Side-chain changes in a nanobody designed against TsaE

The starting design was a nanobody (VHH) directed at TsaE, a tRNA threonylcarbamoyladenosine biosynthesis protein from Gammaproteobacteria. All structures and binding changes described here were predicted by a computational model, and none was measured.

Target sequence: MKKYLPSTEATEQFGAALWTLLPEKGVIFLQGDLGMGKTTLVRGFLRASGFKGAVKSPTFTLVEEYTLGERKIFHFDLYRLNDPEELEWIGIRDYFEQNCLCFIEWAERGTGFLPQPELIISLTAEGLGRNIRFNTVSHD

Starting nanobody sequence: QVQLQESGGGLVQAGGSLRLSCAASGNTSGIDVTGWYRQAPGKEREFVAGIFGDFTSYADSVKGRFTISRDNAKNTVYLQMNSLKPEDTAVYYCAAYDDNTYRIYWGQGTQVTVSS

Co-folded model of the target and the binder:
């Protein structure tokens, strides 16, 4: 599935729409080059969920945690990961064992240490806007 | 503007089935993401199912029992609910994202009551 997002505002509002679409638990890969709006999408999602704090890019922190009552959302950015084994050092499996929704940017940097995602969301440039694409992961 | 109207709720015995409908009216040309939520008395509203094109998603509590589908010709999204349990008793709401206004619109809700 493919959709055009003409602006940063449209990207954020589509992130809000994901609140009506995504379950409370799962792993979602966010693909796209730097500046394609991956964090903006997550910000929209969090605003629609009722989160009122600052939404920070996890590029330098590796992960940002958001608590919404009894529900947790983790937002990972693996862009600066030097070695996938660093994910073991932070105990990444413990995050995936929780009843939570995980957004992971730059997941290819963590190959071998990440679960199979339920969904891959891709953002690519088109003119002044972005195309967003949903790809399901096939499994037996 | 977009308006959403749920229908198809009612009283059903455990193990039974219901089909809910969410009909969209007004300027529906931008409607592309639709979801179902439910709220039981004294509880927070919770996600049930969502649809965007060919993509569908479900809460764990309803997987295998509920199916979301869309009829674009009728601007209507359905929730087929099978093997209903008393725990499914709630007011069911549909919500849709409108790409023309960048807003989420909610229906008024339809009551589903599952007796044991």
């Amino acid at each position: 599935m493919k959709k055009y997002l003409p602006s940063t505002e449209a990207t954020e509002q589509f992130g809000a729409a994901l609140w009506t679409l995504l379950p409370e638990k799962g792993v979602i890969f966010l693909q796209g080059d730097l500046g394609m709006g991956k964090t903006t999408l997550v910000r929209g999602f969090l605003r629609a969920s009722g989160f009122k704090g600052a939404v920070k890019s996890p590029t330098f922190t590796l992960v940002e945690e958001y608590t919404l009552g009894e529900r947790k959302i983790f937002h990972f950015d693996l862009y600066r990961l030097n070695d996938p084994e660093e994910l073991e050092w932070i105990g990444i499996r413990d995050y995936f064992e929780q009843n939570c929704l995980c957004f992971i940017e730059w997941a290819e940097r963590g190959t071998g240490f990440l679960p199979q995602p339920e969904l891959i969301i891709s953002l690519t440039a088109e003119g002044l806007g972005r195309n967003i694409r949903f790809n399901t992961v096939s499994h037996d | 503007q977009v308006q959403l109207q749920e229908s198809g709720g009612g009283l059903v015995q455990a193990g039974g089935s219901l089909r809910l409908s969410c009909a969209a009216s007004g300027n529906t040309s931008g409607i592309d993401v639709t979801g179902w939520y439910r709220q039981a008395p004294g509880k927070e509203r919770e996600f049930v199912a969502g649809i965007f094109g060919d993509f569908t998603s479900y809460a764990d509590s309803v997987k295998g029992r509920f199916t979301i589908s869309r009829d674009n010709a009728k601007n209507t999204v359905y929730l087929q609910m099978n093997s209903l349990k008393p725990e499914d008793t709630a007011v069911y709401y549909c919500a849709a994202y409108d790409d023309n206004t960048y807003r989420i619109y909610w229906g008024q809700g339809t009551q589903v009551t599952v007796s044991s």

Residues are numbered sequentially along each chain, not by an antibody scheme. The nanobody lay along a helix near the target's N-terminus. From CDR3, Y102 rested against target A10 and Q13, Y97 against target Q13, F14 and A17, and I104 against target A16 and T20. V33 of CDR1 met the same helix, while framework residues Y37 and F47 covered its far end. In CDR2, F52 and F55 reached a hydrophobic surface around target L21 and F134. Binder D32 and D99 both formed salt bridges with target K3. Each round made one change to the current lead, initially this design, and was judged against that lead.

In round 1, Y97L in CDR3 sharply reduced predicted binding. The tyrosine had lain across target Q13, F14 and A17, and with leucine the nanobody could not be placed reliably. Leucine is hydrophobic but shorter and not flat, so it probably could not cover this stretch of helix as the ring did. The starting design remained the current lead.

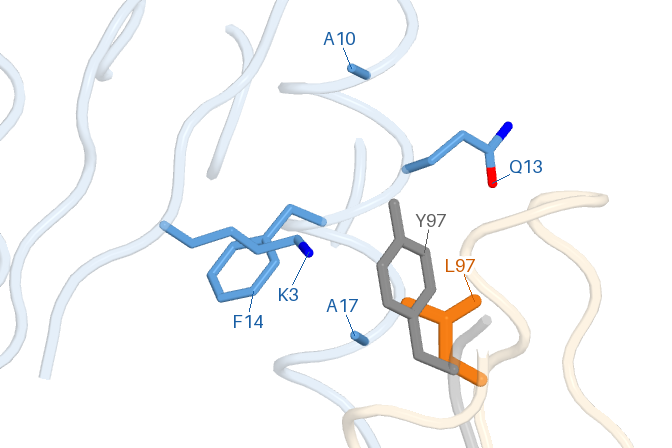
Y97L near target K3, A10, Q13, F14 and A17, with the old side chain in gray, the new one in orange and target residues in blue. The close-ups each come from a single predicted structure, whose polar contacts are dashed; some don't hold up in repeat predictions, and the text doesn't count them.

Round 2 introduced G50W in CDR2, and predicted binding improved. Glycine, lacking a side chain, had only grazed target T20 and L21, whereas tryptophan reached target L22 and F134. The large indole plausibly filled vacant space beside these nonpolar residues. The nanobody also shifted. Binder Y37 moved its hydrogen bond from the backbone of target W19 to that of L21, binder V33 lost touch with target A17 and L21, and binder E44 came near the like-charged target E24. The gain may therefore reflect the new placement as well as the ring itself. This variant became the current lead.

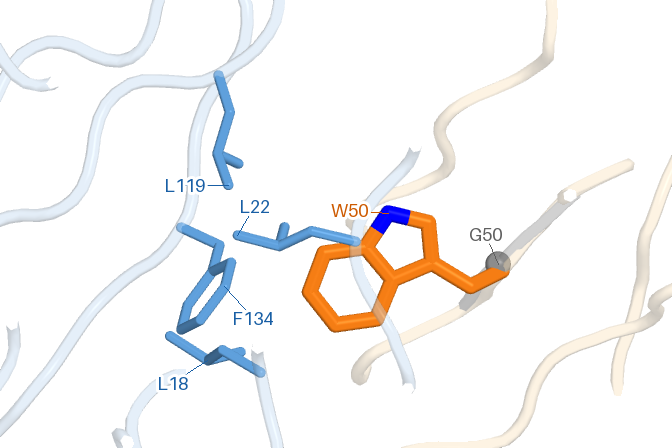
G50W with target L18, L22, L119 and F134, the old binder laid onto the new pose.

Round 3 tested Y102Q in CDR3, which greatly reduced predicted binding. In the current lead, the tyrosine sat against target E9, A10 and Q13 at the start of the helix. The glutamine variant had no dependable binding position. Although glutamine could suit polar neighbors, it offers no broad, rigid face, which may be what this site needed. Tyrosine was retained.

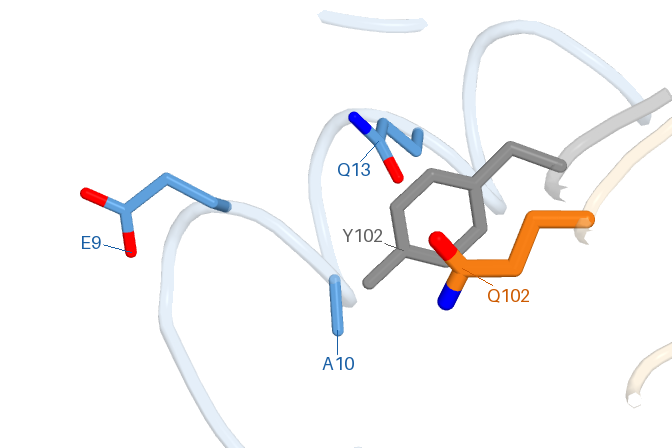
Y102Q with target E9, A10 and Q13.

With F52W in CDR2, in round 4, predicted binding was again much reduced. Phenylalanine had contacted target K2, K3 and F134, but the tryptophan variant yielded no trustworthy complex. The larger ring may have been too bulky for the space between the target's N-terminal segment and F134, particularly with binder W50 nearby. The change was dropped.

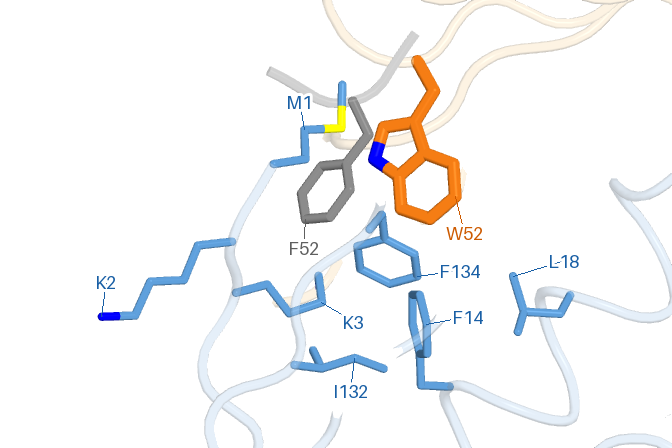
F52W with target M1, K2, K3, F14, L18, I132 and F134.

In round 5, I104K in CDR3 brought a large reduction in predicted binding. Isoleucine had nestled against target A17, T20 and L21, and with lysine the model could not settle on an arrangement. That patch is largely nonpolar and offers no acidic partner, so the cost of burying a charge is a likely explanation. The current lead stood.

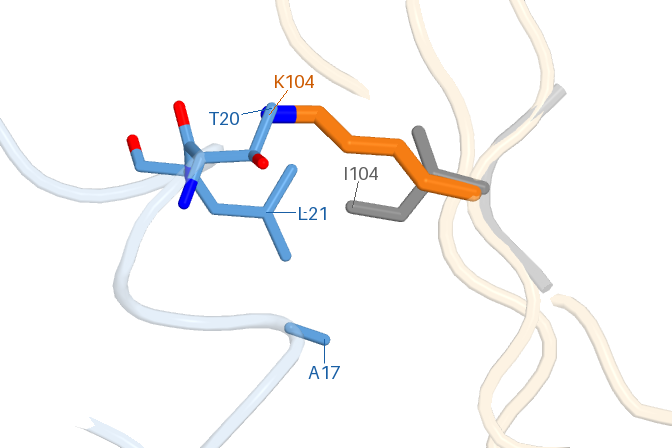
I104K with target A17, T20 and L21, the variant laid onto the earlier design's pose.

Round 6 made the CDR1 change D32Y, and predicted binding was reduced. The aspartate's salt bridge with target K3 gave way to tyrosine contacts with target M1, K2 and K3, including a hydrogen bond to the K2 backbone. Elsewhere, binder V33 gained contact with target L21, and binder F52 with target F14. The broader contact apparently did not repay the lost charge pair, and aspartate was kept.

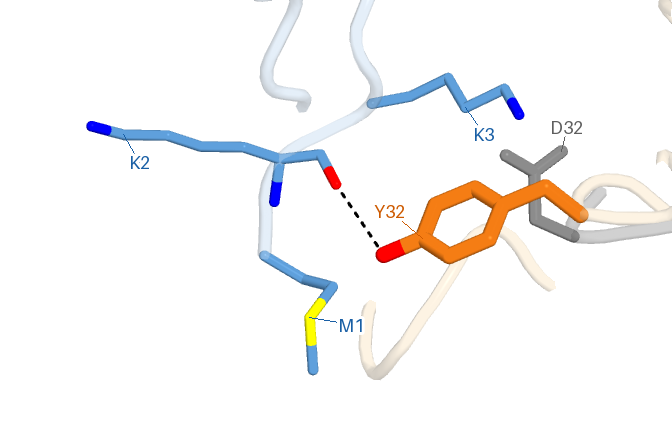
D32Y with target M1, K2 and K3.

Predicted binding was strongly reduced by F55Y, the CDR2 change of round 7. Tyrosine touched the same target residues as phenylalanine, namely L119, F134, N135 and T136, so the contacts do not explain the loss. One possibility is that the added hydroxyl was shielded from water without finding a hydrogen-bond partner. The change was not carried forward.

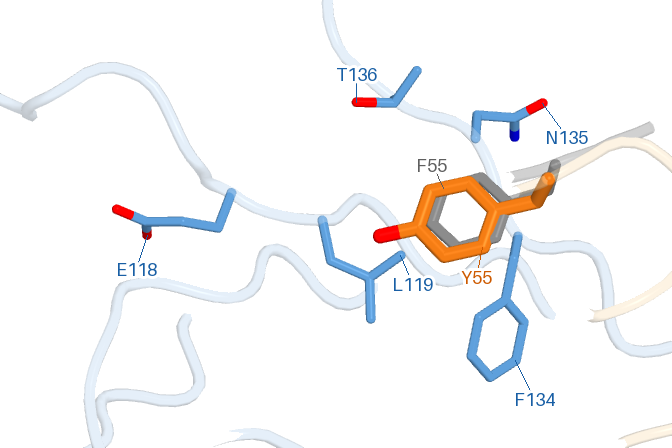
F55Y with target E118, L119, F134, N135 and T136.

Round 8 returned to CDR3 with Y102I, which markedly reduced predicted binding. Tyrosine had covered target E9, A10 and Q13, while the isoleucine variant could not be positioned with any certainty. Since polar glutamine and nonpolar isoleucine both fared poorly, the reach and flat shape of tyrosine seem to have mattered more than polarity alone. Y102 stayed.

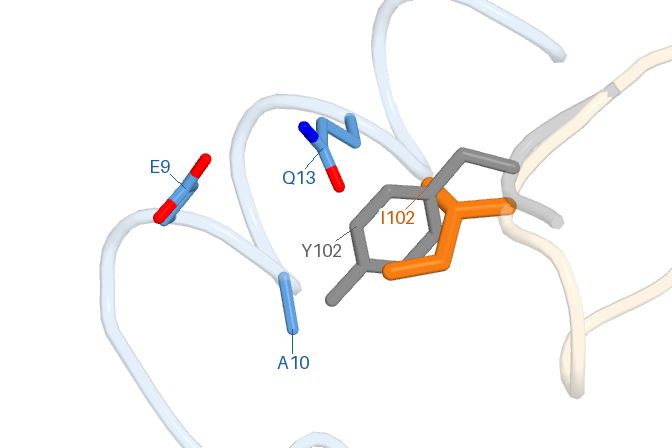
Y102I with target E9, A10 and Q13.

For I104H, in round 9, predicted binding was heavily reduced. The isoleucine's fit against target A17, T20 and L21 was replaced by an uncertain complex. Histidine is mostly uncharged at neutral pH, so the difficulty at this position probably went beyond charge. Its polar ring may be a poor match for a surface of methyl groups. Isoleucine was retained.

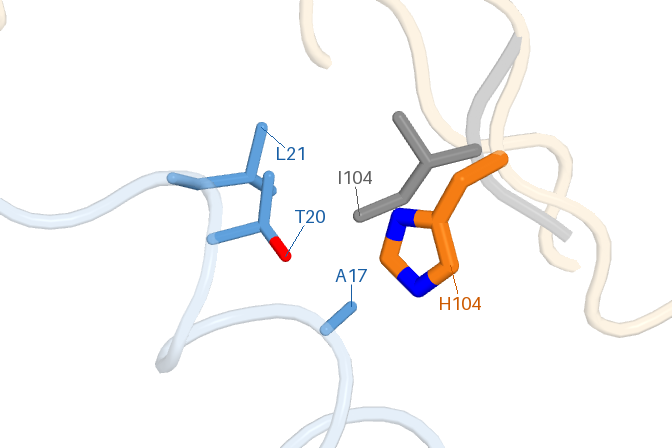
I104H with target A17, T20 and L21, the variant laid onto the earlier design's pose.

Round 10 tried F55K and gave a steep reduction in predicted binding. Phenylalanine had leaned on target L119, F134, N135 and T136, and no reliable placement emerged with lysine. Both replacements at this position added a polar tip, which suggests that the site beside the target's leucine and phenylalanine preferred a purely nonpolar side chain. The current lead was kept.

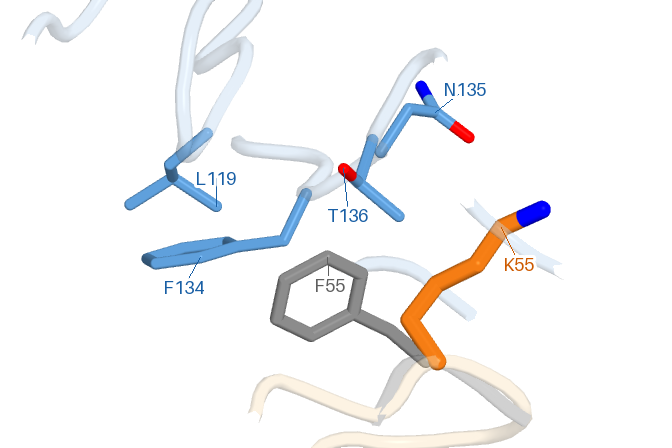
F55K with target L119, F134, N135 and T136, the variant laid onto the earlier design's pose.

In round 11, F52I improved predicted binding. Isoleucine preserved the phenylalanine's contacts with target K3 and F134 but no longer touched target K2, so the gain did not come from reaching more of the target. Together with the tryptophan result, this points to a confined site where a compact hydrophobic side chain fitted more easily than a ring. The variant, carrying W50 and I52, became the current lead.

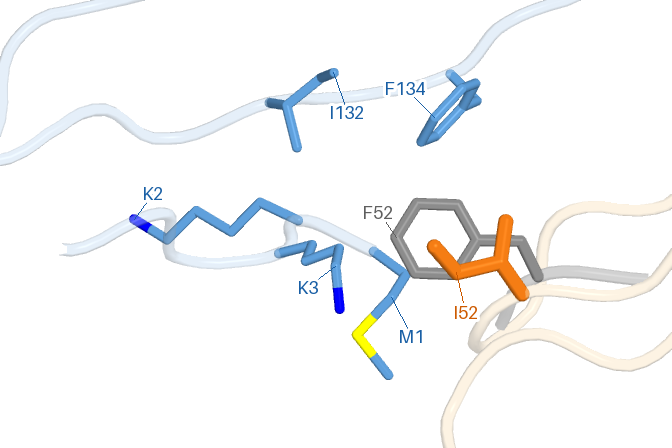
F52I with target M1, K2, K3, I132 and F134.

Round 12 brought I104Y, and predicted binding was greatly reduced. Isoleucine had still been seated against target A17, T20 and L21, whereas tyrosine left the nanobody's position unresolved. Lysine, histidine and tyrosine are all longer than isoleucine and all carry polar groups, so size, polarity or both could account for their losses. I104 remained.

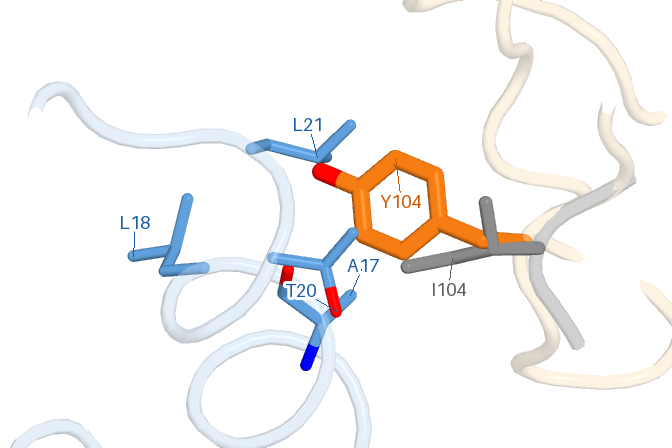
I104Y with target A17, L18, T20 and L21, the variant laid onto the earlier design's pose.

A large reduction in predicted binding followed Y97V in round 13. The tyrosine had been in contact with target F14 and A17, and the valine variant produced no convincing complex. Valine is smaller still than leucine, and the two results together suggest that an aliphatic side chain could not supply the ring's reach over the helix. The change was discarded.

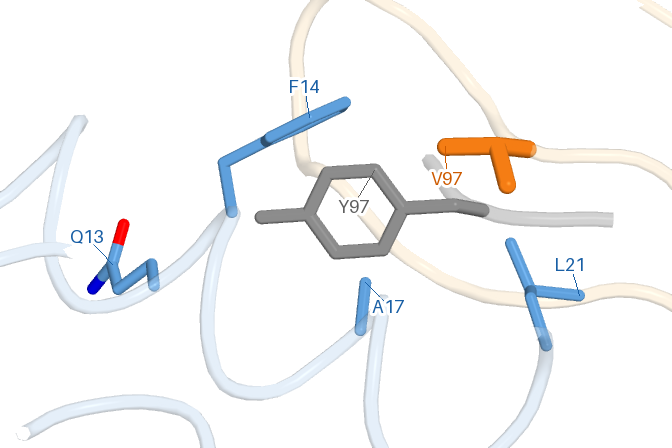
Y97V with target Q13, F14, A17 and L21.

Round 14 made S57L in CDR2, which improved predicted binding. Serine had hydrogen-bonded to the backbone of target L21 in the starting design but had no consistent partner in the current lead. Leucine reached target P23, whose ring offers a nonpolar surface. In addition, binder I52 gained contact with target M1, and binder E44 was no longer close to target E24. New hydrophobic contact and eased charge repulsion may both have contributed. This variant became the current lead.

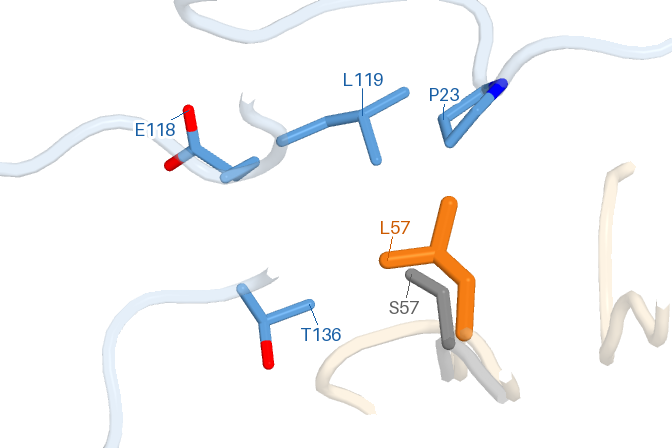
S57L with target P23, E118, L119 and T136.

In round 15, W50Y sharply reduced predicted binding. The tryptophan by then lay against target L18 and F134, and with tyrosine the complex could not be modelled with confidence. Smaller size alone is an incomplete explanation, because the starting design had found a position with glycine here. Tyrosine may have filled the space poorly while also pushing a hydroxyl into nonpolar surroundings. Tryptophan was kept.

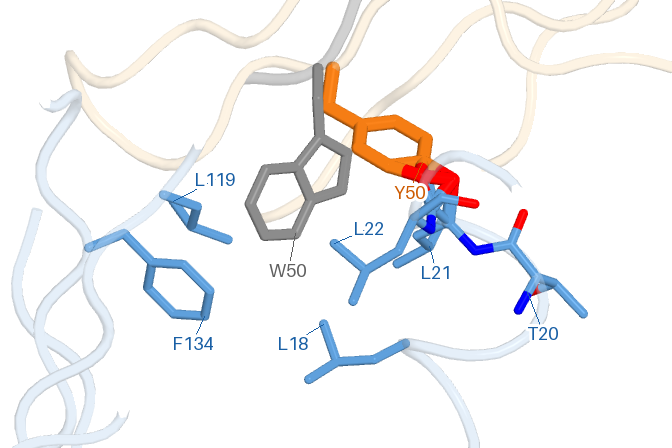
W50Y with target L18, T20, L21, L22, L119 and F134.

The best design overall was that of round 14, carrying G50W, F52I and S57L, all in CDR2. Its predicted binding was greatly improved over the start, and its interface was modelled with confidence.

Final nanobody sequence: QVQLQESGGGLVQAGGSLRLSCAASGNTSGIDVTGWYRQAPGKEREFVAWIIGDFTLYADSVKGRFTISRDNAKNTVYLQMNSLKPEDTAVYYCAAYDDNTYRIYWGQGTQVTVSS

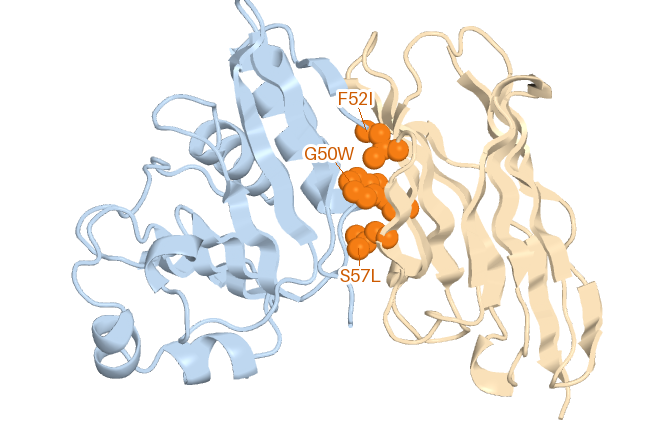
The whole final complex, with the target in pale blue, the binder in pale orange and the side chains that differ from the start as orange spheres.

For this target, the predictions favor a nanobody that covers the helix from E9 to L21 and fits hydrophobic side chains closely around F134. In CDR2, they favor tryptophan at 50 against target L18 and F134, compact isoleucine at 52 between target K3 and F134, phenylalanine at 55 beside target L119, and leucine at 57 against target P23. Along the helix, they favor tyrosines at binder positions 97 and 102, and isoleucine at 104 against target A17, T20 and L21. Target K3 appears best met by an acid at binder position 32, while the accompanying salt bridge from binder D99 was never tested. The predictions argue against non-aromatic replacements at binder positions 97 and 102, extra bulk at 52, longer polar side chains at 104, a hydroxyl or charge at 55, tyrosine at 50, and trading the salt bridge at 32 for broader contact.